# Nanobody mutations against a DUF3168 domain-containing protein from Bacillaceae

Target sequence: MSEVKGLYDIDSLDIAYQLLINNEELMGLAGSPDKVFKYHVPEEHREKSPIIRLHPISELPTEYADNQQLGWDCILQIDVWDSQNARKIALKINELMKTIDFKQSTPTYEFDEETYLIRDGRRYRGTILADKDLQE

Starting nanobody (both chains numbered sequentially, without an antibody scheme): QVQLQESGGGSVQAGGSLRLSCVASGSILILIRLDWYRQAPGKQRELVAGINFGDDTGYGDFVKGRFTISRDNAKNTVYLQMDSLKPEDTAVYYCAAVTLTSGRRIRRYWGHGTQVTVSS

Predicted starting complex, target first:
Amino acid sequence: MSEVKGLYDIDSLDIAYQLLINNEELMGLAGSPDKVFKYHVPEEHREKSPIIRLHPISELPTEYADNQQLGWDCILQIDVWDSQNARKIALKINELMKTIDFKQSTPTYEFDEETYLIRDGRRYRGTILADKDLQE
Amino acid sequence: QVQLQESGGGSVQAGGSLRLSCVASGSILILIRLDWYRQAPGKQRELVAGINFGDDTGYGDFVKGRFTISRDNAKNTVYLQMDSLKPEDTAVYYCAAVTLTSGRRIRRYWGHGTQVTVSS
């Protein structure tokens, strides 16, 4: 029997990615979903701001015991590069991440001397819960 | 609350085709997976096809390439194209959704089902 990728293969990066690319306001700020990348930004896109990149930091099973729940503690990094609006875009991303109860870190701002873009980098931490009956 | 609405069921002769639709609505942040199940009278419910938000698909062994699951990227809608239908495909077909709702909880929701009847 063929299996669809199930709950036990929770990928918080894909969840966050889908949350971002499906938001019309954020996509208006970014220009298109093609500005949102997982893991790395291809060379041909590195100067085509705005640029949004998501990459995983950790994804660990939670130790909370409940016969009815499973949990995963997730940390991911989301970086925004732009000449003028990196912070504005990152603030909208934070609003979206709050809808799944992910909390941001203190922002890091860096100026890229090669591209003349500003990077707004933030880590997001949250716990994803699922009922045990979703396991196969 | 999440609600699932199936449509597209009906009666068809063997060898015919039907297209089922399932629309998910309600307080959905992320649609993780949509599945079609079926249940014929006196039989256990069985998985027909599933699709996740990465467009990975899976099919029950009895499908043998006859059915295709797909989704509309702009909507919370999944389709099941059913070709080369056989009388043994007669069943109630159910949509099931695994969703992330507010509060970081992933849950499964079921539709009410739609009848598919295939006559010889």

All structures and binding outcomes here were computed, not measured.

## Step 1: G to Y at position 50, Y to S at 59, L to I at 100, R to K at 107

In the binder's CDR2, G50 and Y59 grazed target V4 and S2, respectively. In CDR3, L100 packed against target I100, and R107 formed a salt bridge with target D131.

Should these mutations be adopted, the prediction ran, the target would be held more weakly. No reliable pose emerged, so no single mutation could be blamed. The starting design stayed.

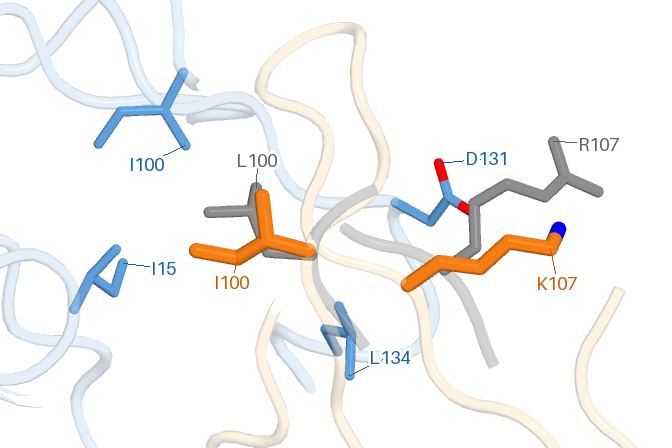
R to K at position 107 and L to I at 100, with the old side chains gray, the new ones orange, and target I15, I100, D131 and L134 blue. The close-ups each come from a single predicted structure, whose polar contacts are dashed; the text follows the consensus of the predictions, so the two can differ.

## Step 2: G to N at position 54

Binder G54, in CDR2, had no consistent contact with the target.

As a result of the mutation, predicted affinity was gained. N54 brushed target D14 and Q18, while binder R104 stopped packing on target D101. A small amide may have suited that polar helix surface, though such light contact hardly explained the gain. This became the best design so far.

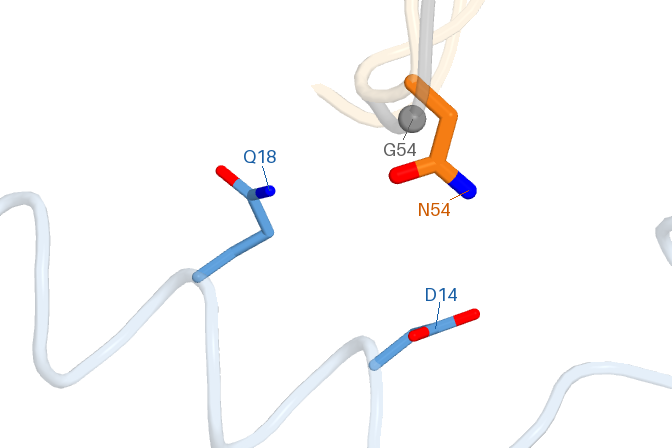
G to N at position 54, with target D14 and Q18.

## Step 3: I to S at position 30

Binder I30, in CDR1, rested on target helix residues I15, Q18 and L19.

Once the mutation was made, the modelled interaction was undermined. S30 hydrogen-bonded to the backbone of target I15 and packed on Q18, and binder L29 moved from target T99 to L19. Even with new contacts from binder L31 and I32, a small polar side chain probably covered this greasy patch poorly. It was dropped.

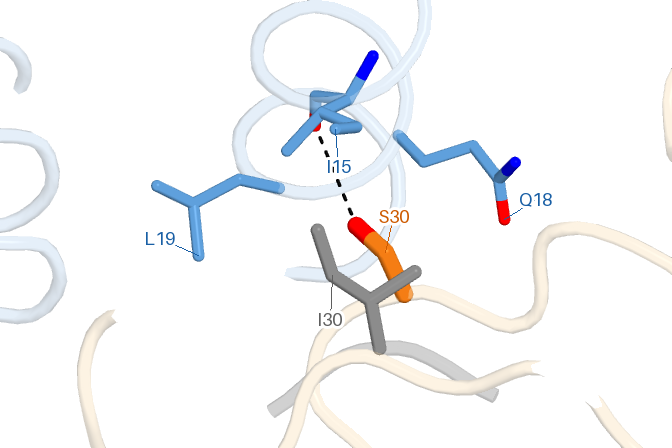
I to S at position 30, with target I15, Q18 and L19.

## Step 4: I to V at position 30, R to K at 33, F to E at 53, R to T at 108

Binder I30 lay against target I15, Q18 and L19, and R33 against target V4. Binder F53 covered target D14 and Q18, and R108 leaned on target L134.

Carrying these mutations, the binder formed a far weaker predicted interaction than the best design so far, and its placement was uncertain. A carboxylate replacing the ring beside target D14 could have been repelled, but that mutation was not tested alone. None was kept.

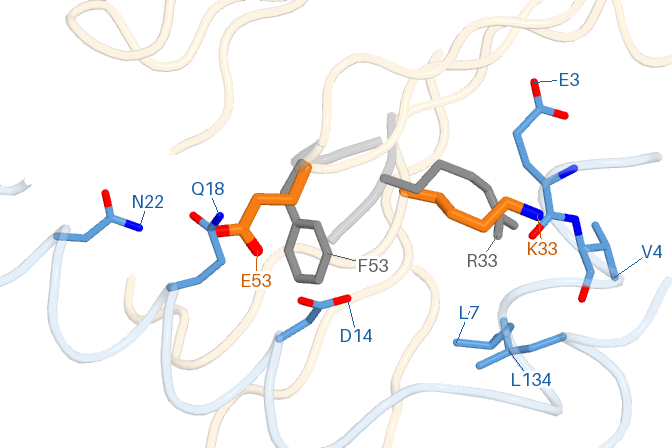
R to K at position 33 and F to E at 53, laid onto the earlier design's pose, with target V4, D14 and Q18.

## Step 5: R to A at position 33, N to D at 54, T to I at 57, R to D at 107

Binder R33 packed on target V4. Binder N54 skimmed target D14 and Q18, T57 skimmed target E3, and R107 had no stable partner in this model.

With these adopted, the target was expected to be held about equally tightly. Binder A33 packed on target Y8, D54 brushed Q18, and I57 brushed L7. Binder D107 sat near the like charge of target D131, while binder D35 and N52 gained hydrogen bonds to target Y8 and the L7 backbone. Gains and penalties may have cancelled, and the set was left behind.

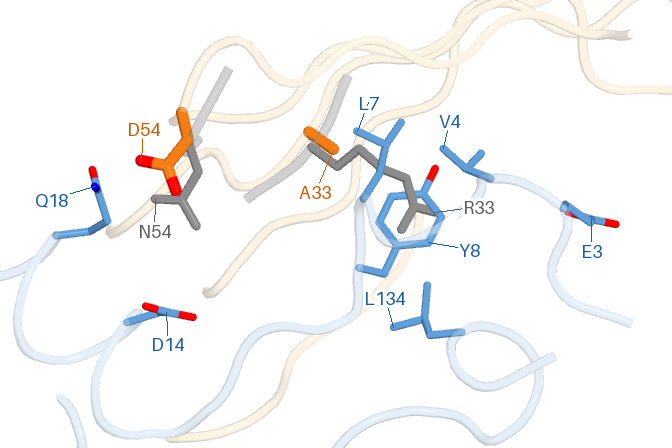
R to A at position 33 and N to D at 54, with target V4, Y8, D14 and Q18.

## Step 6: V to W at position 98

Binder V98, in CDR3, packed against target L134.

Computed affinity was essentially neither gained nor lost. W98 found no lasting contact, and binder R108 traded packing on target L134 for a salt bridge with D133. Binder F53 gained contacts with target I15 and Q18, which perhaps offset the lost packing. V98 stayed.

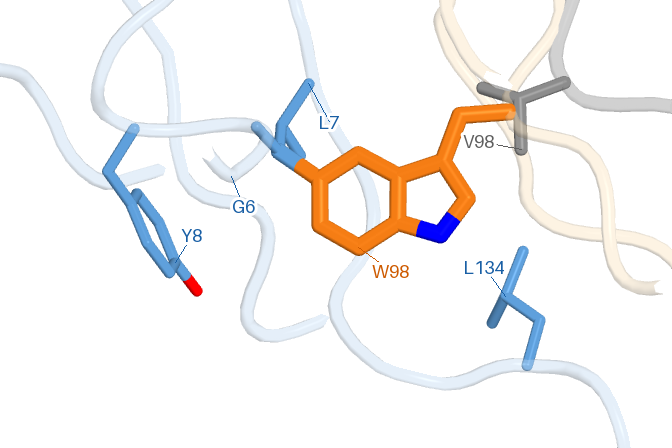
V to W at position 98, with target L7, Y8 and L134.

## Step 7: I to T at position 30

Binder I30 sat on target I15, Q18 and L19.

Once threonine was in place, the predicted interaction was undermined, and no dependable pose remained. Threonine is branched like isoleucine but bears a hydroxyl. Together with the serine result, this suggested that the patch preferred a nonpolar partner. I30 stayed.

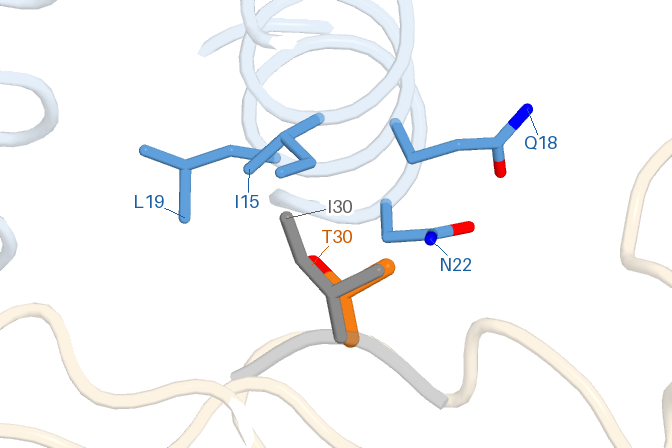
I to T at position 30, with target I15, Q18, L19 and N22.

## Step 8: R to H at position 33

Binder R33, in CDR1, packed on target V4.

Carrying histidine, the binder formed a modelled interaction that roughly matched the best design so far. H33 packed on target Y8, and binder I106 swapped target L7 for I10. Arginine's charge seemed dispensable here, but the mutation offered no advantage and was not kept.

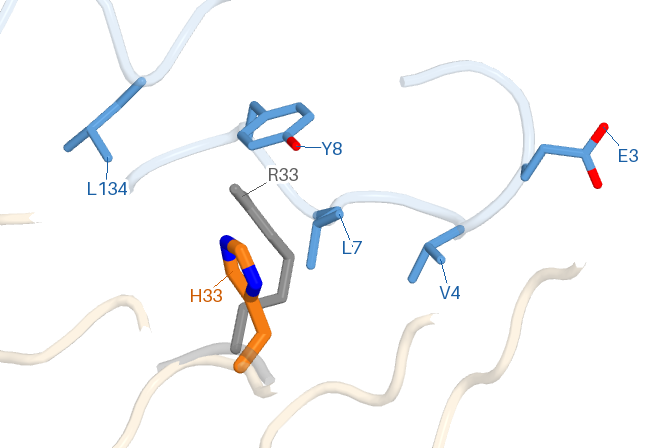
R to H at position 33, with target V4, L7 and Y8.

## Step 9: I to Y at position 106

Binder I106, in CDR3, nestled among target L7, I128, A130 and L134, and its backbone hydrogen-bonded to that of target L129.

With tyrosine adopted, the target was predicted to be held more weakly. Y106 still reached target L7, A130 and L134 and packed on L129, but left I128 and moved its backbone bond to Q135. Binder R104 also lost its backbone bond to target L129. The ring was probably too bulky to preserve the pairing along this strand, and it was dropped.

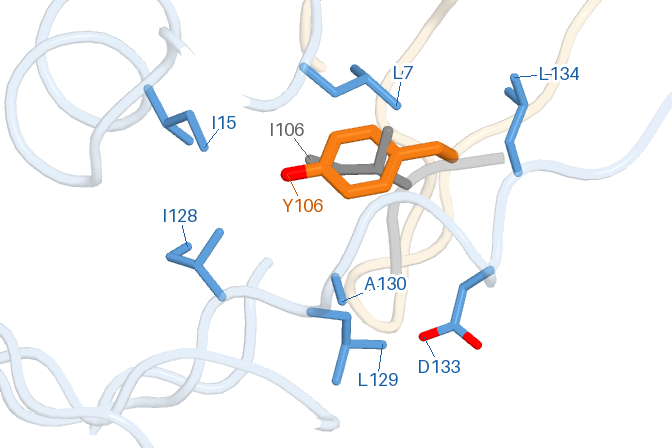
I to Y at position 106, with target L7, I128, L129, A130 and L134.

## Step 10: I to D at position 106

Binder I106 again began among target L7, I128, A130 and L134, paired with the L129 backbone.

As a result of the mutation, predicted affinity was lost. The binder shifted, D106 touched only target L134, and both binder positions 104 and 106 lost their backbone bonds to target L129. A new salt bridge from binder R33 to target D131 evidently did not compensate. The nonpolar site likely disfavored a charge, and I106 stayed.

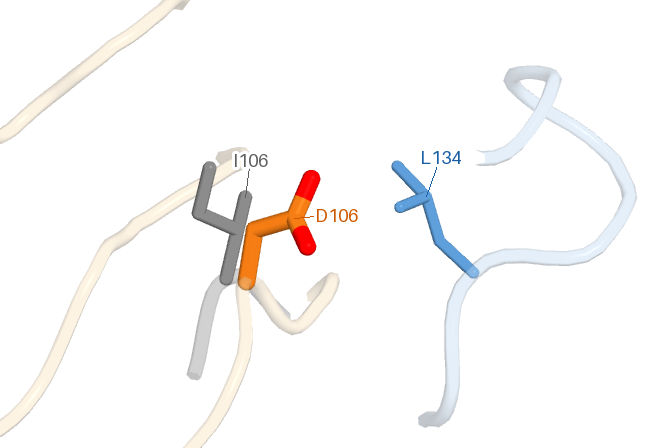
I to D at position 106, with the old binder laid onto the new pose and target L134 drawn.

## Step 11: L to F at position 100

Binder L100 packed against target I100.

Once the mutation was made, the computed interaction was preserved at about the level of the best design so far. F100 reached target I15 and I128 as well as I100, while binder L29 left target T99. There seemed to be room for a ring, but the extra packing brought no clear benefit. L100 stayed.

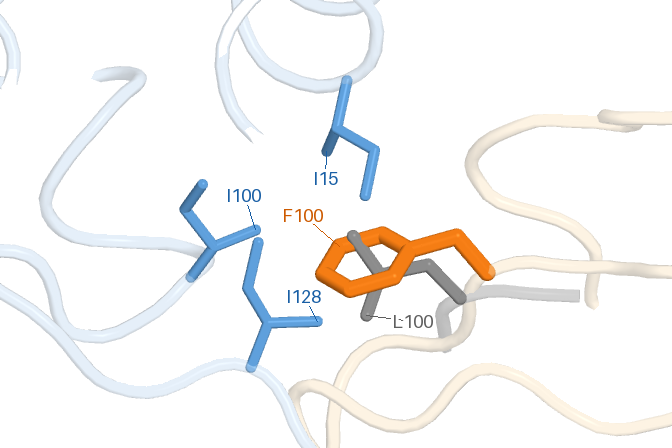
L to F at position 100, with target I15, I100 and I128.

## Step 12: R to P at position 104

Binder R104, in CDR3, formed a salt bridge with target D101, packed on T127 and hydrogen-bonded to its backbone. It also paired backbone to backbone with target L129.

Carrying proline, the binder formed a stronger predicted interaction. P104 gave up the salt bridge, packed on target I100 and I128, and kept the L129 bond. Binder F53 and N54 gained hydrogen bonds to target Q18, though binder L29, I30 and L100 lost some packing. Proline may have stiffened the loop in a shape suited to the target strand. This became the best design so far.

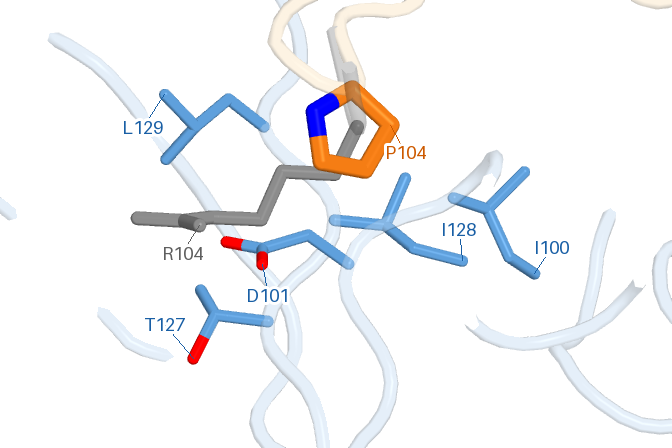
R to P at position 104, with target I100, D101, T127, I128 and L129.

## Step 13: R to K at position 33, F to H at 53, D to S at 56, R to K at 105

Binder R33 touched target V4 and hydrogen-bonded to the K5 backbone, which binder D56 grazed. Binder F53 lay on target D14, I15 and Q18. Binder R105 contacted target Q69 and L129 and formed a salt bridge with D131.

With this set adopted, the target was expected to be held far more weakly, and no trustworthy pose was found. A smaller, more polar ring at position 53 might have covered the helix less well, but the cause was not isolated. The set was discarded.

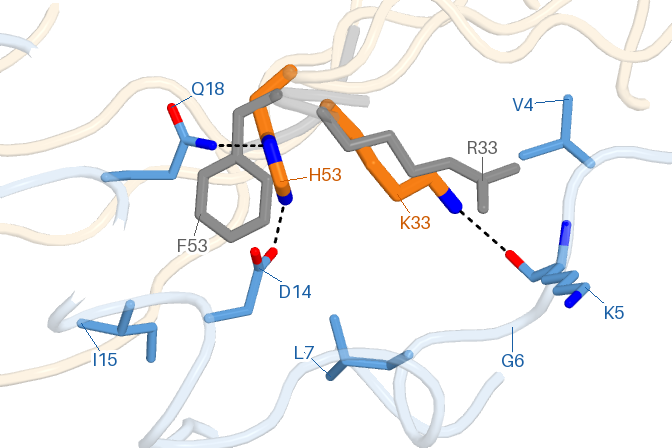
F to H at position 53 and R to K at 33, with target V4, K5, D14, I15 and Q18.

## Step 14: I to V at position 30, L to M at 34, G to I at 58, R to Y at 105

Binder I30 now packed on target I15, L34 had no regular contact, and G58 skimmed target V4. Binder R105 engaged target Q69, L129 and D131.

As a result of these mutations, predicted affinity was gained. The pose shifted, placing binder V30 on target Q18 and L19, I58 on Y8, and Y105 on L129 without the salt bridge. Binder M34 stayed off the interface, and L29 gained contacts with target L19 and N22. Added nonpolar packing plausibly helped, though no single mutation could take the credit. All were carried forward.

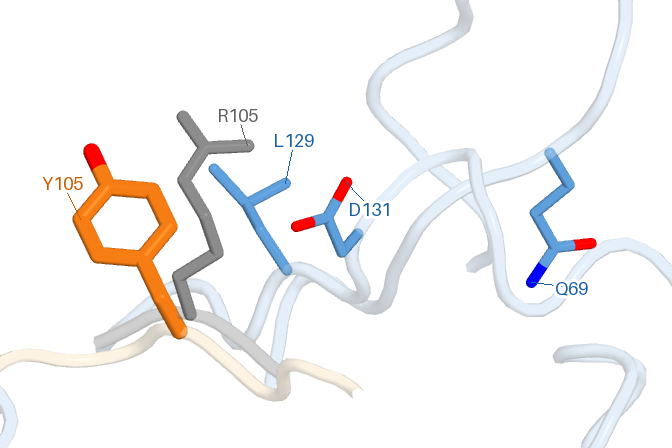
R to Y at position 105, with target Q69, L129 and D131.

## Step 15: F to W at position 53, I to F at 58, Y to G at 105, R to K at 108

Binder F53 packed on target I10, D14 and Q18, I58 on Y8, and Y105 on L129. Binder R108 lay on target L134 and hydrogen-bonded to the D133 backbone.

Once these mutations were made, the modelled interaction was severely undermined, leaving no credible pose. Crowding from the larger rings or extra loop flexibility from glycine could each have contributed. None was kept.

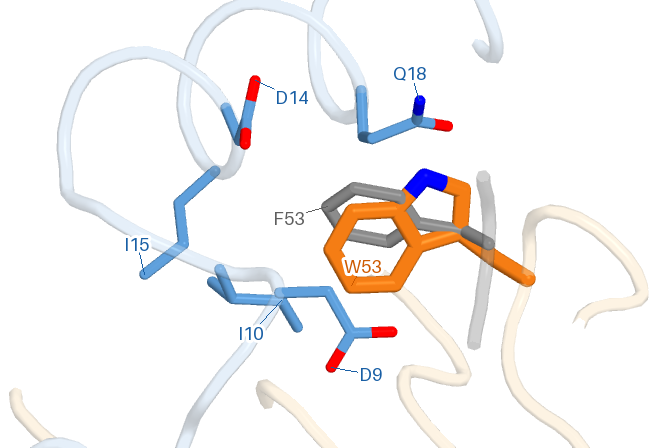
F to W at position 53, with target I10, D14, I15 and Q18.

## Step 16: D to K at position 56

Binder D56, in CDR2, had no persistent contact with the target.

Carrying lysine, the binder formed a stronger predicted interaction. K56 made a salt bridge with target D9, and binder N52 gained a hydrogen bond to the target Y8 backbone, although binder R107 lost hold of target D131. Reversing the charge near an acidic loop probably turned repulsion into attraction. This became the best design so far.

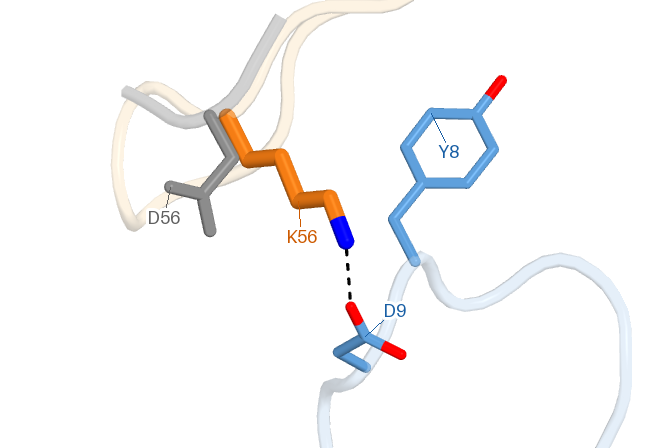
D to K at position 56, with target Y8 and D9.

## Step 17: I to L at position 32, R to G at 33, V to M at 98, G to S at 103

Binder I32 lightly touched target L7, I10 and I15. Binder R33 packed on target G6 and Y8 and hydrogen-bonded to the G6 backbone. Binder V98 met target L134, and G103 paired with the target T99 backbone.

With these adopted, the target was predicted to be held far more weakly. Binder L32 packed on target Y8 and I10, and M98 on Y8 and L134, but G33 only brushed Y8 and S103 made no steady contact. The salt bridge to target D9 vanished, as did hydrogen bonds to target N22 and D133. These polar losses may have outweighed the new packing, though the responsible mutation remained unknown. The set was dropped.

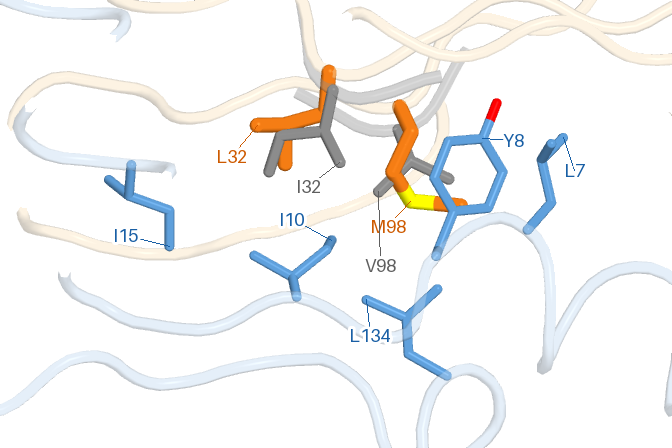
I to L at position 32 and V to M at 98, with target L7, Y8, I10, I15 and L134.

## The best design and what the target wants

The best design overall came from step 16 and carried V30, M34, N54, K56, I58, P104 and Y105. Its interface was confidently modelled, and its predicted binding was far better than at the start.

Final sequence: QVQLQESGGGSVQAGGSLRLSCVASGSILVLIRMDWYRQAPGKQRELVAGINFNDKTIYGDFVKGRFTISRDNAKNTVYLQMDSLKPEDTAVYYCAAVTLTSGPYIRRYWGHGTQVTVSS

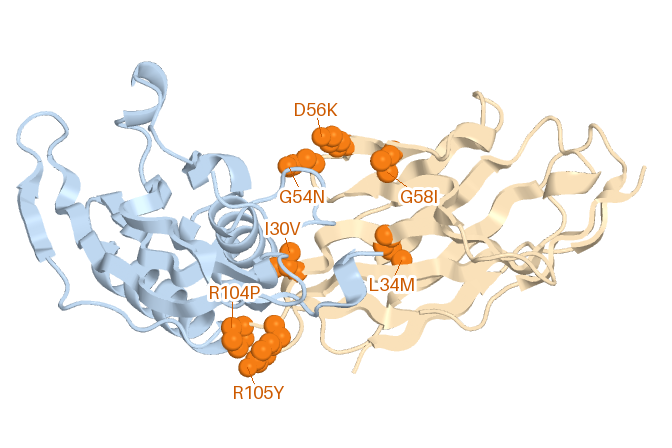
The whole final complex, with the target pale blue, the binder pale orange, and side chains that differ from the start as orange spheres.

The predictions favored a CDR3 paired backbone to backbone with target T99, L129 and D131, through binder G103, P104 and I106. Proline outdid arginine at position 104, and isoleucine suited the nonpolar site formed by target L7, I128, A130 and L134. Binder Y105 lay on target L129, and R108 on L134. Position 100 accepted leucine or phenylalanine against target I100.

On the target's helix, they favored aliphatic side chains at binder positions 29 and 30 against target L19, with binder F53 across target I10, D14, I15 and Q18 and asparagine over glycine at position 54. At the target's N-terminal loop, they favored a positive charge at binder position 56 facing target D9, while binder R33, D35, N52 and I58 surrounded target Y8.

The predictions argued against small polar residues at binder position 30, and against a bulky ring or an acid at 106. Every variant that replaced binder F53 fared far worse, but always alongside other mutations, so keeping it was only a precaution.